# Reshaping a minibinder against a Magnolia protein, swap by swap

A tyrosine, with its broad aromatic ring and hydrogen-bonding hydroxyl, sits in a loop of our target, the protein RGF1 INDUCIBLE TRANSCRIPTION FACTOR 1-like from Magnolia sinica. It belongs to a site built from loops and a short stretch of helix, which a 63-residue helical minibinder is designed to cover.

Target sequence, possibly a single domain: MHETARKNEKNIFCLDCYTSIYPHCLSLHRSHRLLQIRRYVYHDVIQLDDLEKLIDCNFVQSYTTNKAKVVFLNHRPQSRPFKSSGNSCYTCERSLQDPYIFCSLFCKVTTIN

Starting binder: PSVEEFLKAISKLLAQGKISSKEARRFIKLVLKRKRKRKKNNNQQQQEEEEILAILLALLAAQ

Computed backbone of the complex, before any changes:
Amino acid sequence: MHETARKNEKNIFCLDCYTSIYPHCLSLHRSHRLLQIRRYVYHDVIQLDDLEKLIDCNFVQSYTTNKAKVVFLNHRPQSRPFKSSGNSCYTCERSLQDPYIFCSLFCKVTTIN
Amino acid sequence: PSVEEFLKAISKLLAQGKISSKEARRFIKLVLKRKRKRKKNNNQQQQEEEEILAILLALLAAQ
């Protein structure tokens, strides 16, 4: 039953330190706000339901997967410029739909803090 | 009020239809710009931005 989490991966995000941590480092962050990092295709994501319990997410663009709405943990390379929207991430300038300001959790937390 | 408190108020106003998405983006950018720039208040543009933020603070207080 124990050791279901992978010990050698930084699969937990600490909102108070703005960093990914290993499960074996949890004791250093016991009073901190922690989120499970999940993998979506080639990128790390946070489930929106988990994130909304902790912070306001209204201006971070979310995406729907086959199981849940998610937010990307980090910015992603822009595969294709699209000029007609005019809206972009305040931090990394990736194109966004109105009225979003941040493309990812990390862009938000590093800009606000 | 913190940046998070401003963003929450702006989100509430947007959801209530009291501001447009374009206005919400403009207000958010002003809040973020104010956080980065605090040295010079003599610029007329900076004074206009502070007046807009004061309006947002008043809206927060009315809740």

All structures and binding outcomes here come from computer prediction, not from measurement. Each mutant is made from, and compared with, the parent sequence, meaning the best binder so far.

## 1. Val3→Met/Glu4→Lys

In the binder's first helix, Val3 rests against target Ile112 and Glu4 forms a salt bridge with target Lys108. The swaps weaken predicted affinity, and the parent stays. The mutant cannot be placed reliably on the target. Lysine facing lysine may be repulsive, although methionine could share the blame.

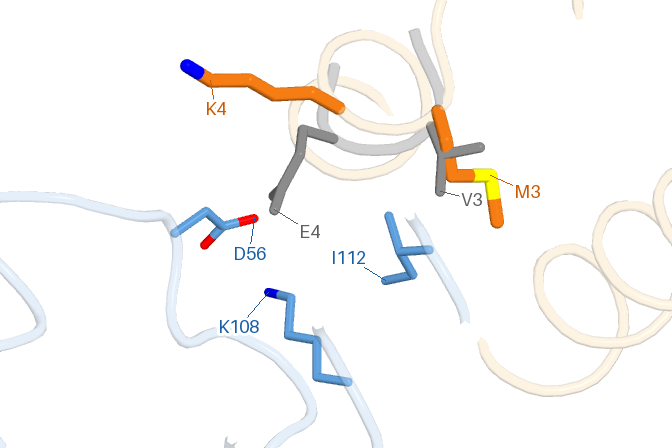
Glu4→Lys and Val3→Met near target Asp56, Lys108 and Ile112, with old side chains gray, new ones orange and target residues blue. Throughout, dashed lines are the polar contacts of just the one model drawn; only those that persist from model to model count as bonds in the text.

## 2. Ile28→Gly

Ile28, in the second helix, lies against target Phe59 and Ile101. Removing its side chain renders the binder stickier in the model, and this mutant becomes the parent.

Gly28 only grazes Ile101, but binder Lys29 gains hydrogen bonds to target Asn87 and the Ser88 backbone, and binder Ser21 reaches target Asp98. Binder Leu7 and Lys35 lose contacts with target Ile112, as does Arg25 with Ile101. Less bulk probably lets the helix settle differently against the loops.

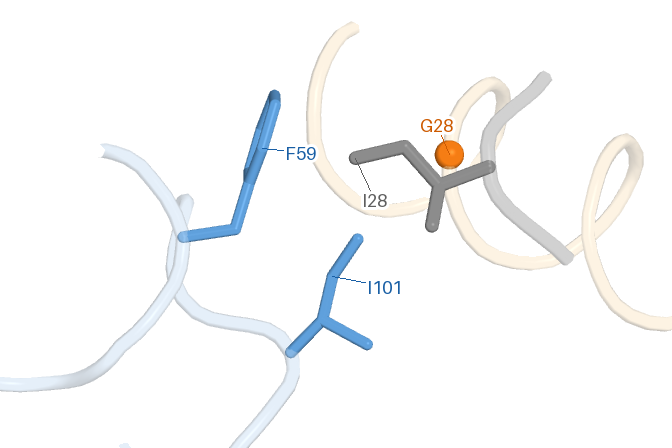
Ile28→Gly beside target Phe59 and Ile101.

## 3. Leu7→Val/Arg25→Gln/Arg36→Leu

Leu7 touches target Phe59, Arg25 meets target Asn87 and Pro99 and pairs with Asp98, and Arg36 brushes target Tyr90 and Thr111. These swaps appear to compromise modelled binding severely and are dropped. No dependable arrangement emerges. Shortening a hydrophobic side chain and removing positive charges could each contribute.

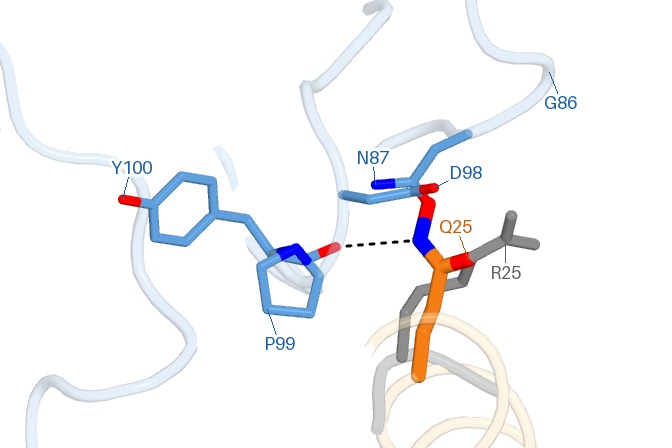
Arg25→Gln with target Asn87, Asp98, Pro99 and Tyr100.

## 4. Ser21→Ala/Leu32→Ile

Along the second helix, Ser21 sits against target Asp98 and Pro99, and Leu32 against target Tyr90 and Phe102. The pair improves predicted affinity and is carried forward.

Both positions keep their partners, and Ile32 adds target Ile101. Its branched shape may fit this hydrophobic patch better, while alanine favors a helix more than serine does. Either could account for the gain.

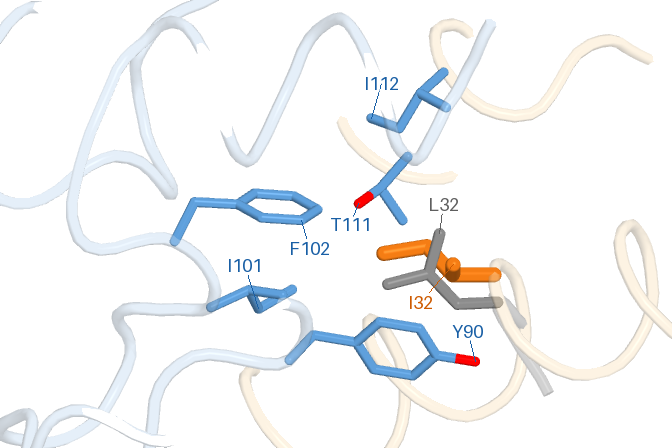
Leu32→Ile among target Tyr90, Ile101 and Phe102.

## 5. Lys8→Arg/Arg25→His/Lys33→Arg

Lys8 and Lys33 just reach target Asp56 and Tyr90 respectively, while Arg25 holds the salt bridge to target Asp98. The mutant is computed to be less sticky, so the parent stands.

The new arginines remain marginal. His25 hydrogen-bonds to target Asn87 and the Tyr100 backbone but loses the salt bridge, and binder Lys29 loses its hold on Asn87 and Ile101. Shorter and mostly uncharged, histidine is plausibly a poor substitute beside an aspartate.

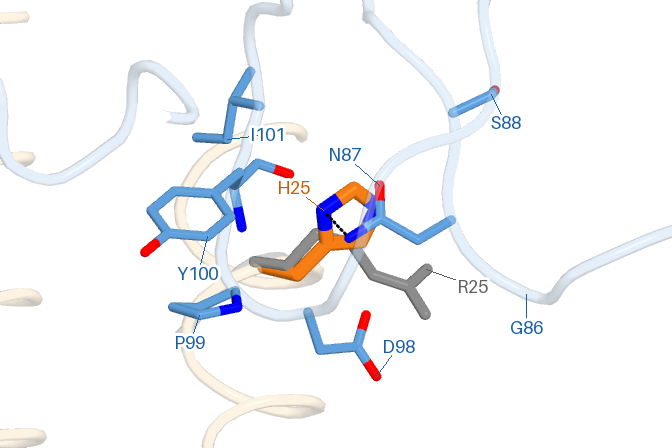
Arg25→His near target Asn87, Asp98, Pro99 and Tyr100.

## 6. Glu4→Gln/Ile52→Ala

Glu4 pairs with target Lys108, whereas Ile52, in the third helix, has no lasting target contact. In the predictions, the combination appears to compromise binding badly, and it is discarded.

Gln4 gives up the salt bridge and only skims target Asp56 and Ile112, while Ala52 stays off the interface. The cost could lie in the lost charge pair or in looser packing within the binder.

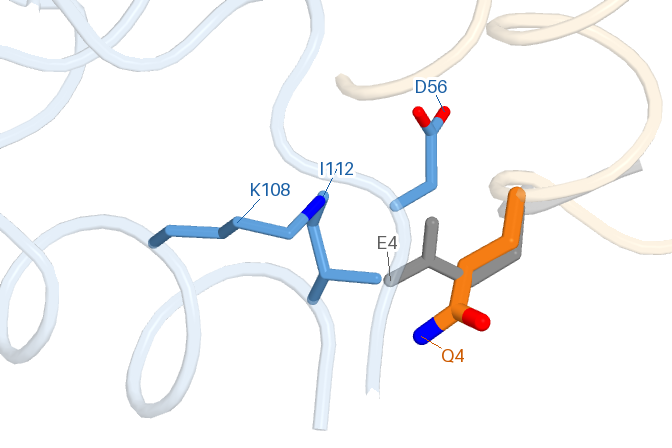
Glu4→Gln near target Asp56, Lys108 and Ile112.

## 7. Leu7→Val/Ala21→Ile/Lys22→Arg

Leu7 leans on target Phe59, Ala21 lies against target Asp98 and Pro99, and Lys22 grazes Asp98. These swaps sharply weaken predicted affinity and are not kept. The model finds no convincing complex. Valine may fall short of Phe59, as suspected in mutant 3, or isoleucine may crowd the target loop.

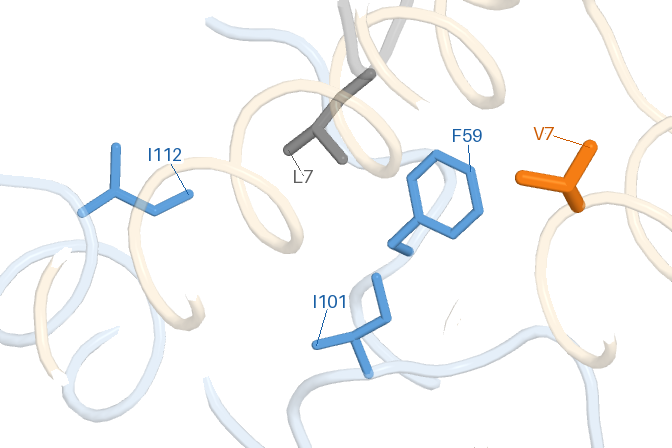
Leu7→Val laid onto the parent's pose, with target Phe59, Ile101 and Ile112.

## 8. Lys29→Val/Lys35→His

Lys29 hydrogen-bonds to target Asn87 and the Ser88 backbone and lies along Tyr90 and Ile101. Lys35 has no steady partner. The swaps leave the binder about as sticky as before in the model, so the parent is retained.

Val29 keeps only the nonpolar contacts, and binder Arg25 trades target Asp98 for the Ser88 and Tyr100 backbones. His35 meets target Ile112 and hydrogen-bonds to its backbone. Gains and losses may cancel.

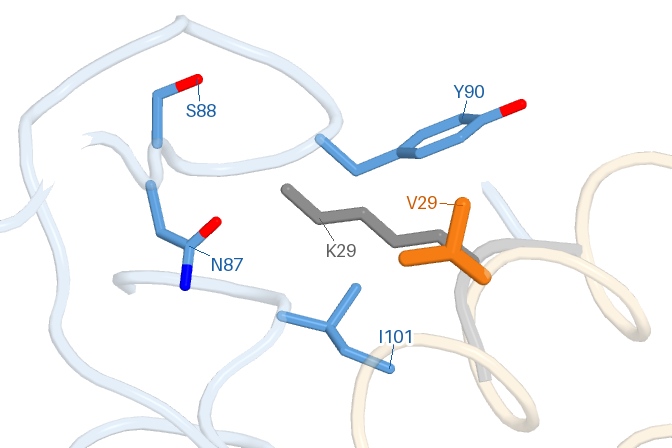
Lys29→Val with target Asn87, Ser88, Tyr90 and Ile101.

## 9. Glu4→Gln/Lys35→His/Gln45→Leu

Of these residues, only Glu4 has a steady target partner, Lys108. Lys35 in the second helix and Gln45 in a loop have none. The trio appears to boost computed binding greatly and becomes the parent sequence.

His35 again engages the side chain and backbone of target Ile112, and binder Lys39 gains a hydrogen bond to the target's Asn113 backbone. Gln4 brushes those same target residues, binder Val3 leaves Ile112, and Leu45 stays clear of the target. A better grip on the target's tail is a likely explanation, though no swap is isolated. The Lys108 salt bridge is evidently dispensable here, which shifts suspicion in mutant 6 toward Ile52→Ala.

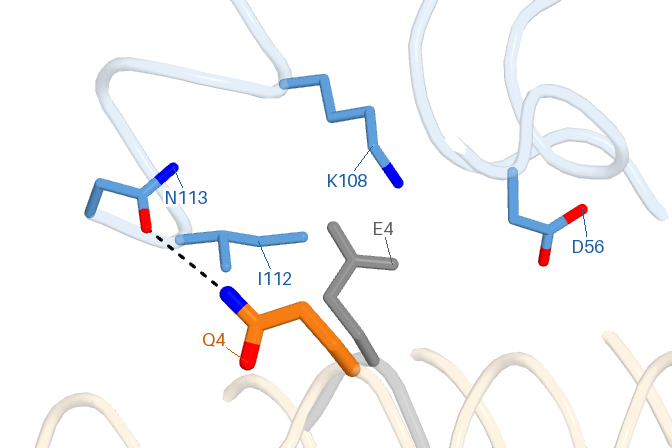
Glu4→Gln beside target Asp56, Lys108, Ile112 and Asn113.

## 10. Leu14→Tyr/Lys29→Tyr/Lys39→Glu

Leu14 covers target Pro99, Lys29 spans target Asn87, Ser88, Tyr90 and Ile101, and Lys39 bonds to the target's Asn113 backbone. The swaps greatly weaken predicted affinity, and the parent stays.

Tyr14 still meets Pro99, but Tyr29 retains only Tyr90 and Glu39 loses touch with the target. Binder Arg25 also abandons target Asp98 for hydrogen bonds to Asn87 and Ser88. Glutamate cannot donate a hydrogen bond as lysine does, which may explain part of the loss.

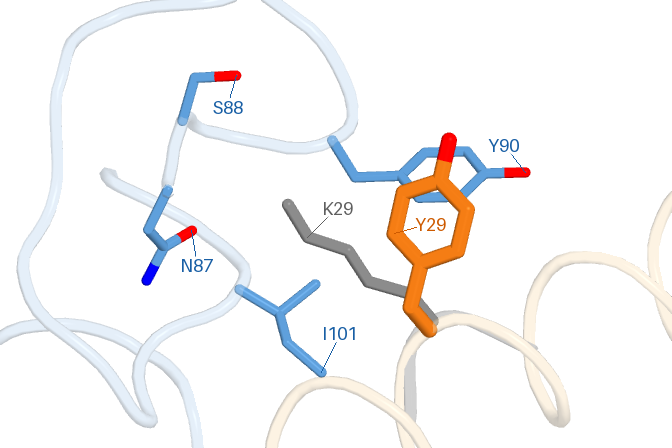
Lys29→Tyr with target Asn87, Ser88, Tyr90 and Ile101.

## 11. Lys29→Leu/Arg36→Lys

Lys29 has the partners just described, while Arg36 now lies against target Tyr90 and Thr111 and bonds to the Thr111 backbone. The mutant comes out less sticky in the model and is set aside.

Leu29 keeps Tyr90 and Ile101 without the hydrogen bonds, Lys36 keeps only Tyr90, and binder Ser11 slips off target Phe59. As with valine and tyrosine at 29, binder Arg25 leaves target Asp98 and bonds to Ser88. This suggests that Lys29, by occupying that backbone, helps keep Arg25 on the aspartate.

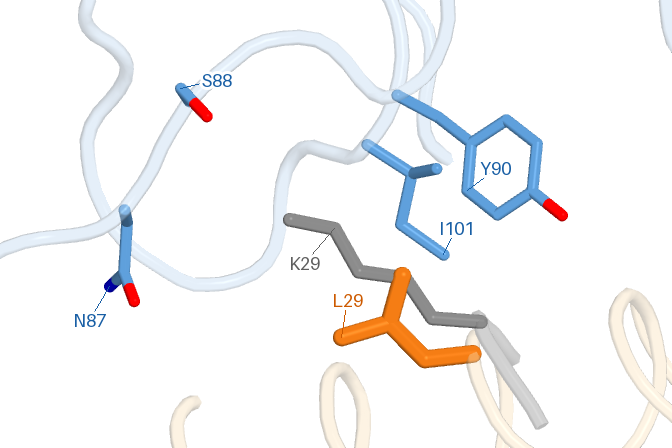
Lys29→Leu with target Asn87, Ser88, Tyr90 and Ile101.

## 12. Lys39→His

Lys39 reaches from the second helix to the backbone of target Asn113. This lone swap appears to compromise predicted binding heavily and is rejected. The mutant has no trustworthy placement. Histidine probably lacks the reach and steady positive charge that suit the end of the target chain.

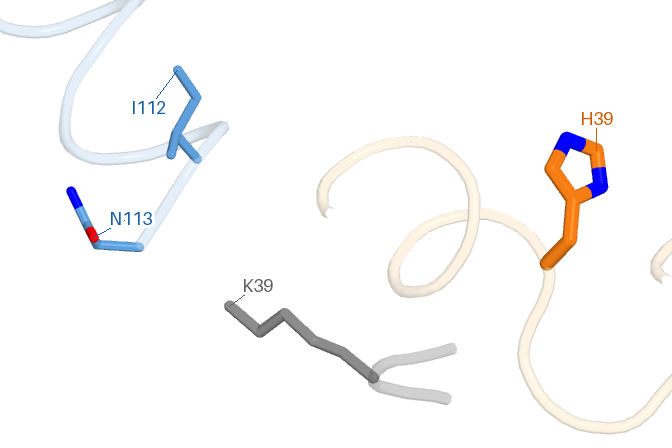
Lys39→His laid onto the parent's pose, near target Ile112 and Asn113.

## 13. Lys39→Tyr

The same lysine, bonded to target Asn113, now gives way to a larger ring. Predicted affinity falls steeply, so Lys39 remains. Again the complex is uncertain. Tyrosine can donate a hydrogen bond, so the result suggests that charge or flexibility matters too.

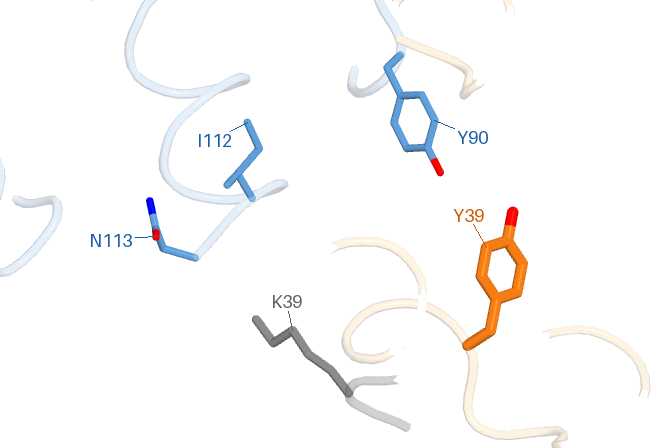
Lys39→Tyr laid onto the parent's pose, with target Tyr90, Ile112 and Asn113.

## 14. Arg25→Ile/Ile32→Leu

Arg25 contacts target Asn87, Asp98 and Pro99, and Ile32 nestles among target Tyr90, Ile101 and Phe102. The swaps render the binder far less sticky in the model and are dropped. No reliable binding mode is found. Earlier parents accommodated Leu32, so putting a hydrophobic residue beside Asp98 is the likelier cause.

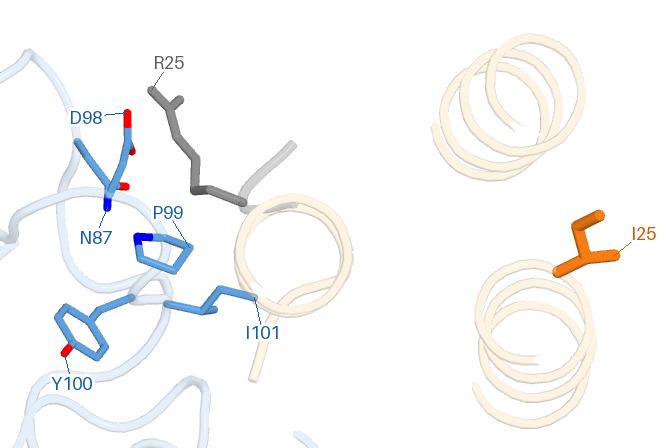
Arg25→Ile laid onto the parent's pose, with target Asn87, Asp98, Pro99 and Ile101.

## 15. Arg36→Gly

Arg36 lies along target Tyr90 and Thr111, bonding to the latter's backbone. Removing its side chain appears to do major harm to computed binding, and the parent stands.

Gly36 has no steady partner. Although binder Ile32 picks up target Ile112, His35 and Lys39 lose their bonds to the target's tail. Arginine probably anchors this stretch, and glycine may also loosen the helix.

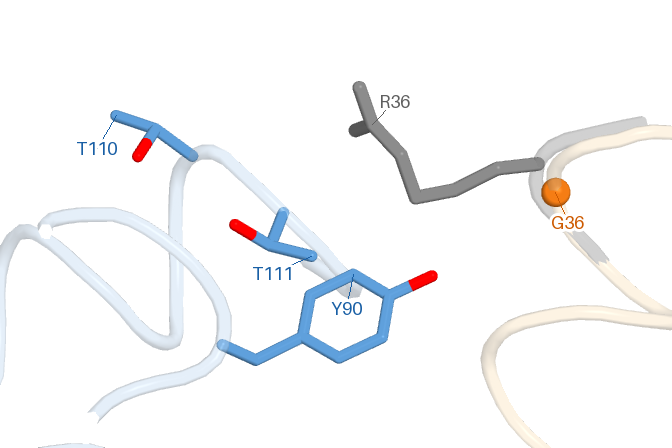
Arg36→Gly near target Tyr90, Thr110 and Thr111.

## 16. Leu14→Ala/Arg25→Lys/Lys39→Glu

Leu14 rests on target Pro99, Arg25 pairs with target Asp98, and Lys39 bonds to target Asn113. The swaps weaken predicted affinity drastically and are not kept. The mutant's position on the target is unresolved. Since losing Lys39 alone is costly, this says little about whether lysine could serve at 25.

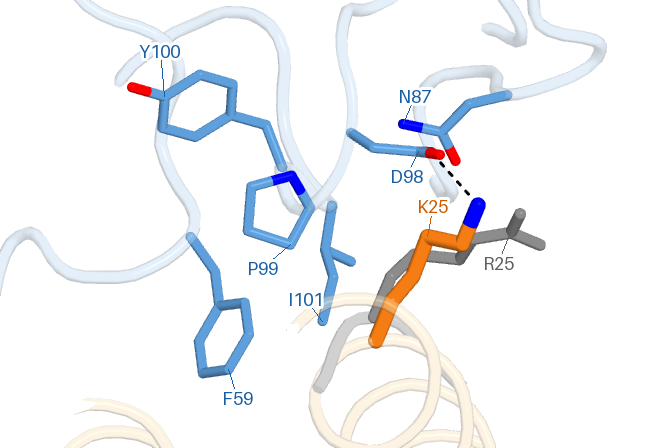
Arg25→Lys near target Asn87, Asp98, Pro99 and Tyr100.

## 17. Ile10→Ala/Lys22→His/Gly28→Tyr

Ile10 touches target Phe59, while Lys22 and Gly28 only skim target Asp98 and Ile101 respectively. The mutant is modelled as much less sticky, leaving the parent in place. No credible complex forms. Tyrosine may overfill the space opened in mutant 2, and alanine may leave Phe59 poorly covered.

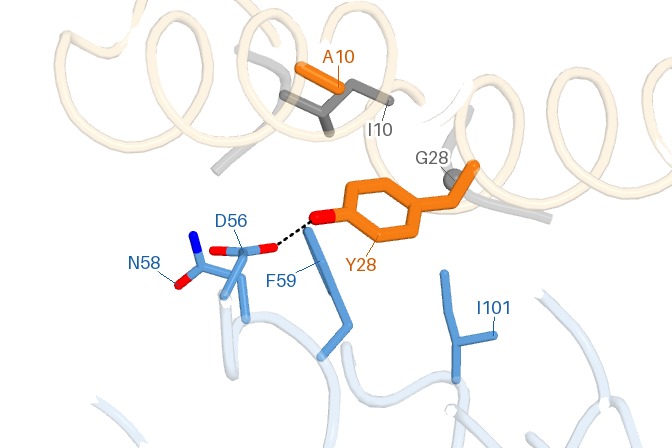
Gly28→Tyr and Ile10→Ala with target Asp56, Asn58, Phe59 and Ile101.

## The resulting binder

Mutant 9 is the best overall, carrying Glu4→Gln/Ser21→Ala/Ile28→Gly/Leu32→Ile/Lys35→His/Gln45→Leu. It is predicted to bind far better than the starting design, with a confidently modelled interface.

Final binder: PSVQEFLKAISKLLAQGKISAKEARRFGKLVIKRHRKRKKNNNQLQQEEEEILAILLALLAAQ

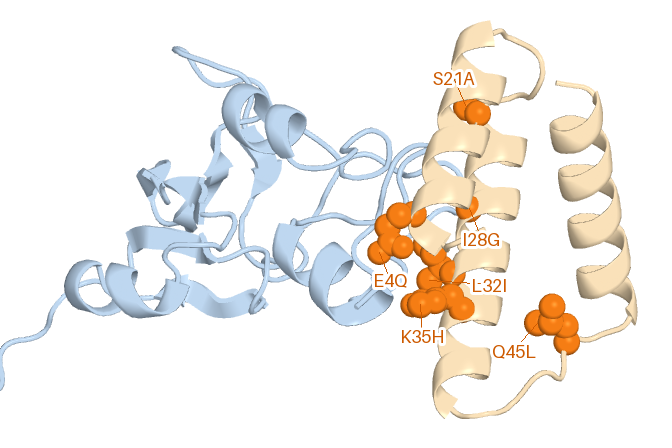
The whole final complex, with the target pale blue, the binder pale orange and side chains that differ from the start as orange spheres.

## What this target wants

The predictions favor hydrophobic cover from the binder's first helix, with Leu7 and Ile10 on target Phe59 and Leu14 on target Pro99. Binder Ser11 adds a hydrogen bond to target Asn58. On the second helix, they favor small residues at 21 and 28, and isoleucine at 32 against target Tyr90, Ile101 and Phe102.

Around this core, they favor long, positively charged binder side chains: Arg25 for target Asp98, Lys29 for Asn87 and Ser88, Arg36 for Tyr90 and Thr111, and Lys39 for Asn113. Binder His35 joins them by holding target Ile112.

The clearest things to avoid, each shown by a single swap, are isoleucine's bulk at 28, glycine at 36, and histidine or tyrosine at 39. Combined swaps also caution against replacing Arg25, shortening the first helix's hydrophobic residues or trimming Ile52, though their separate costs remain uncertain.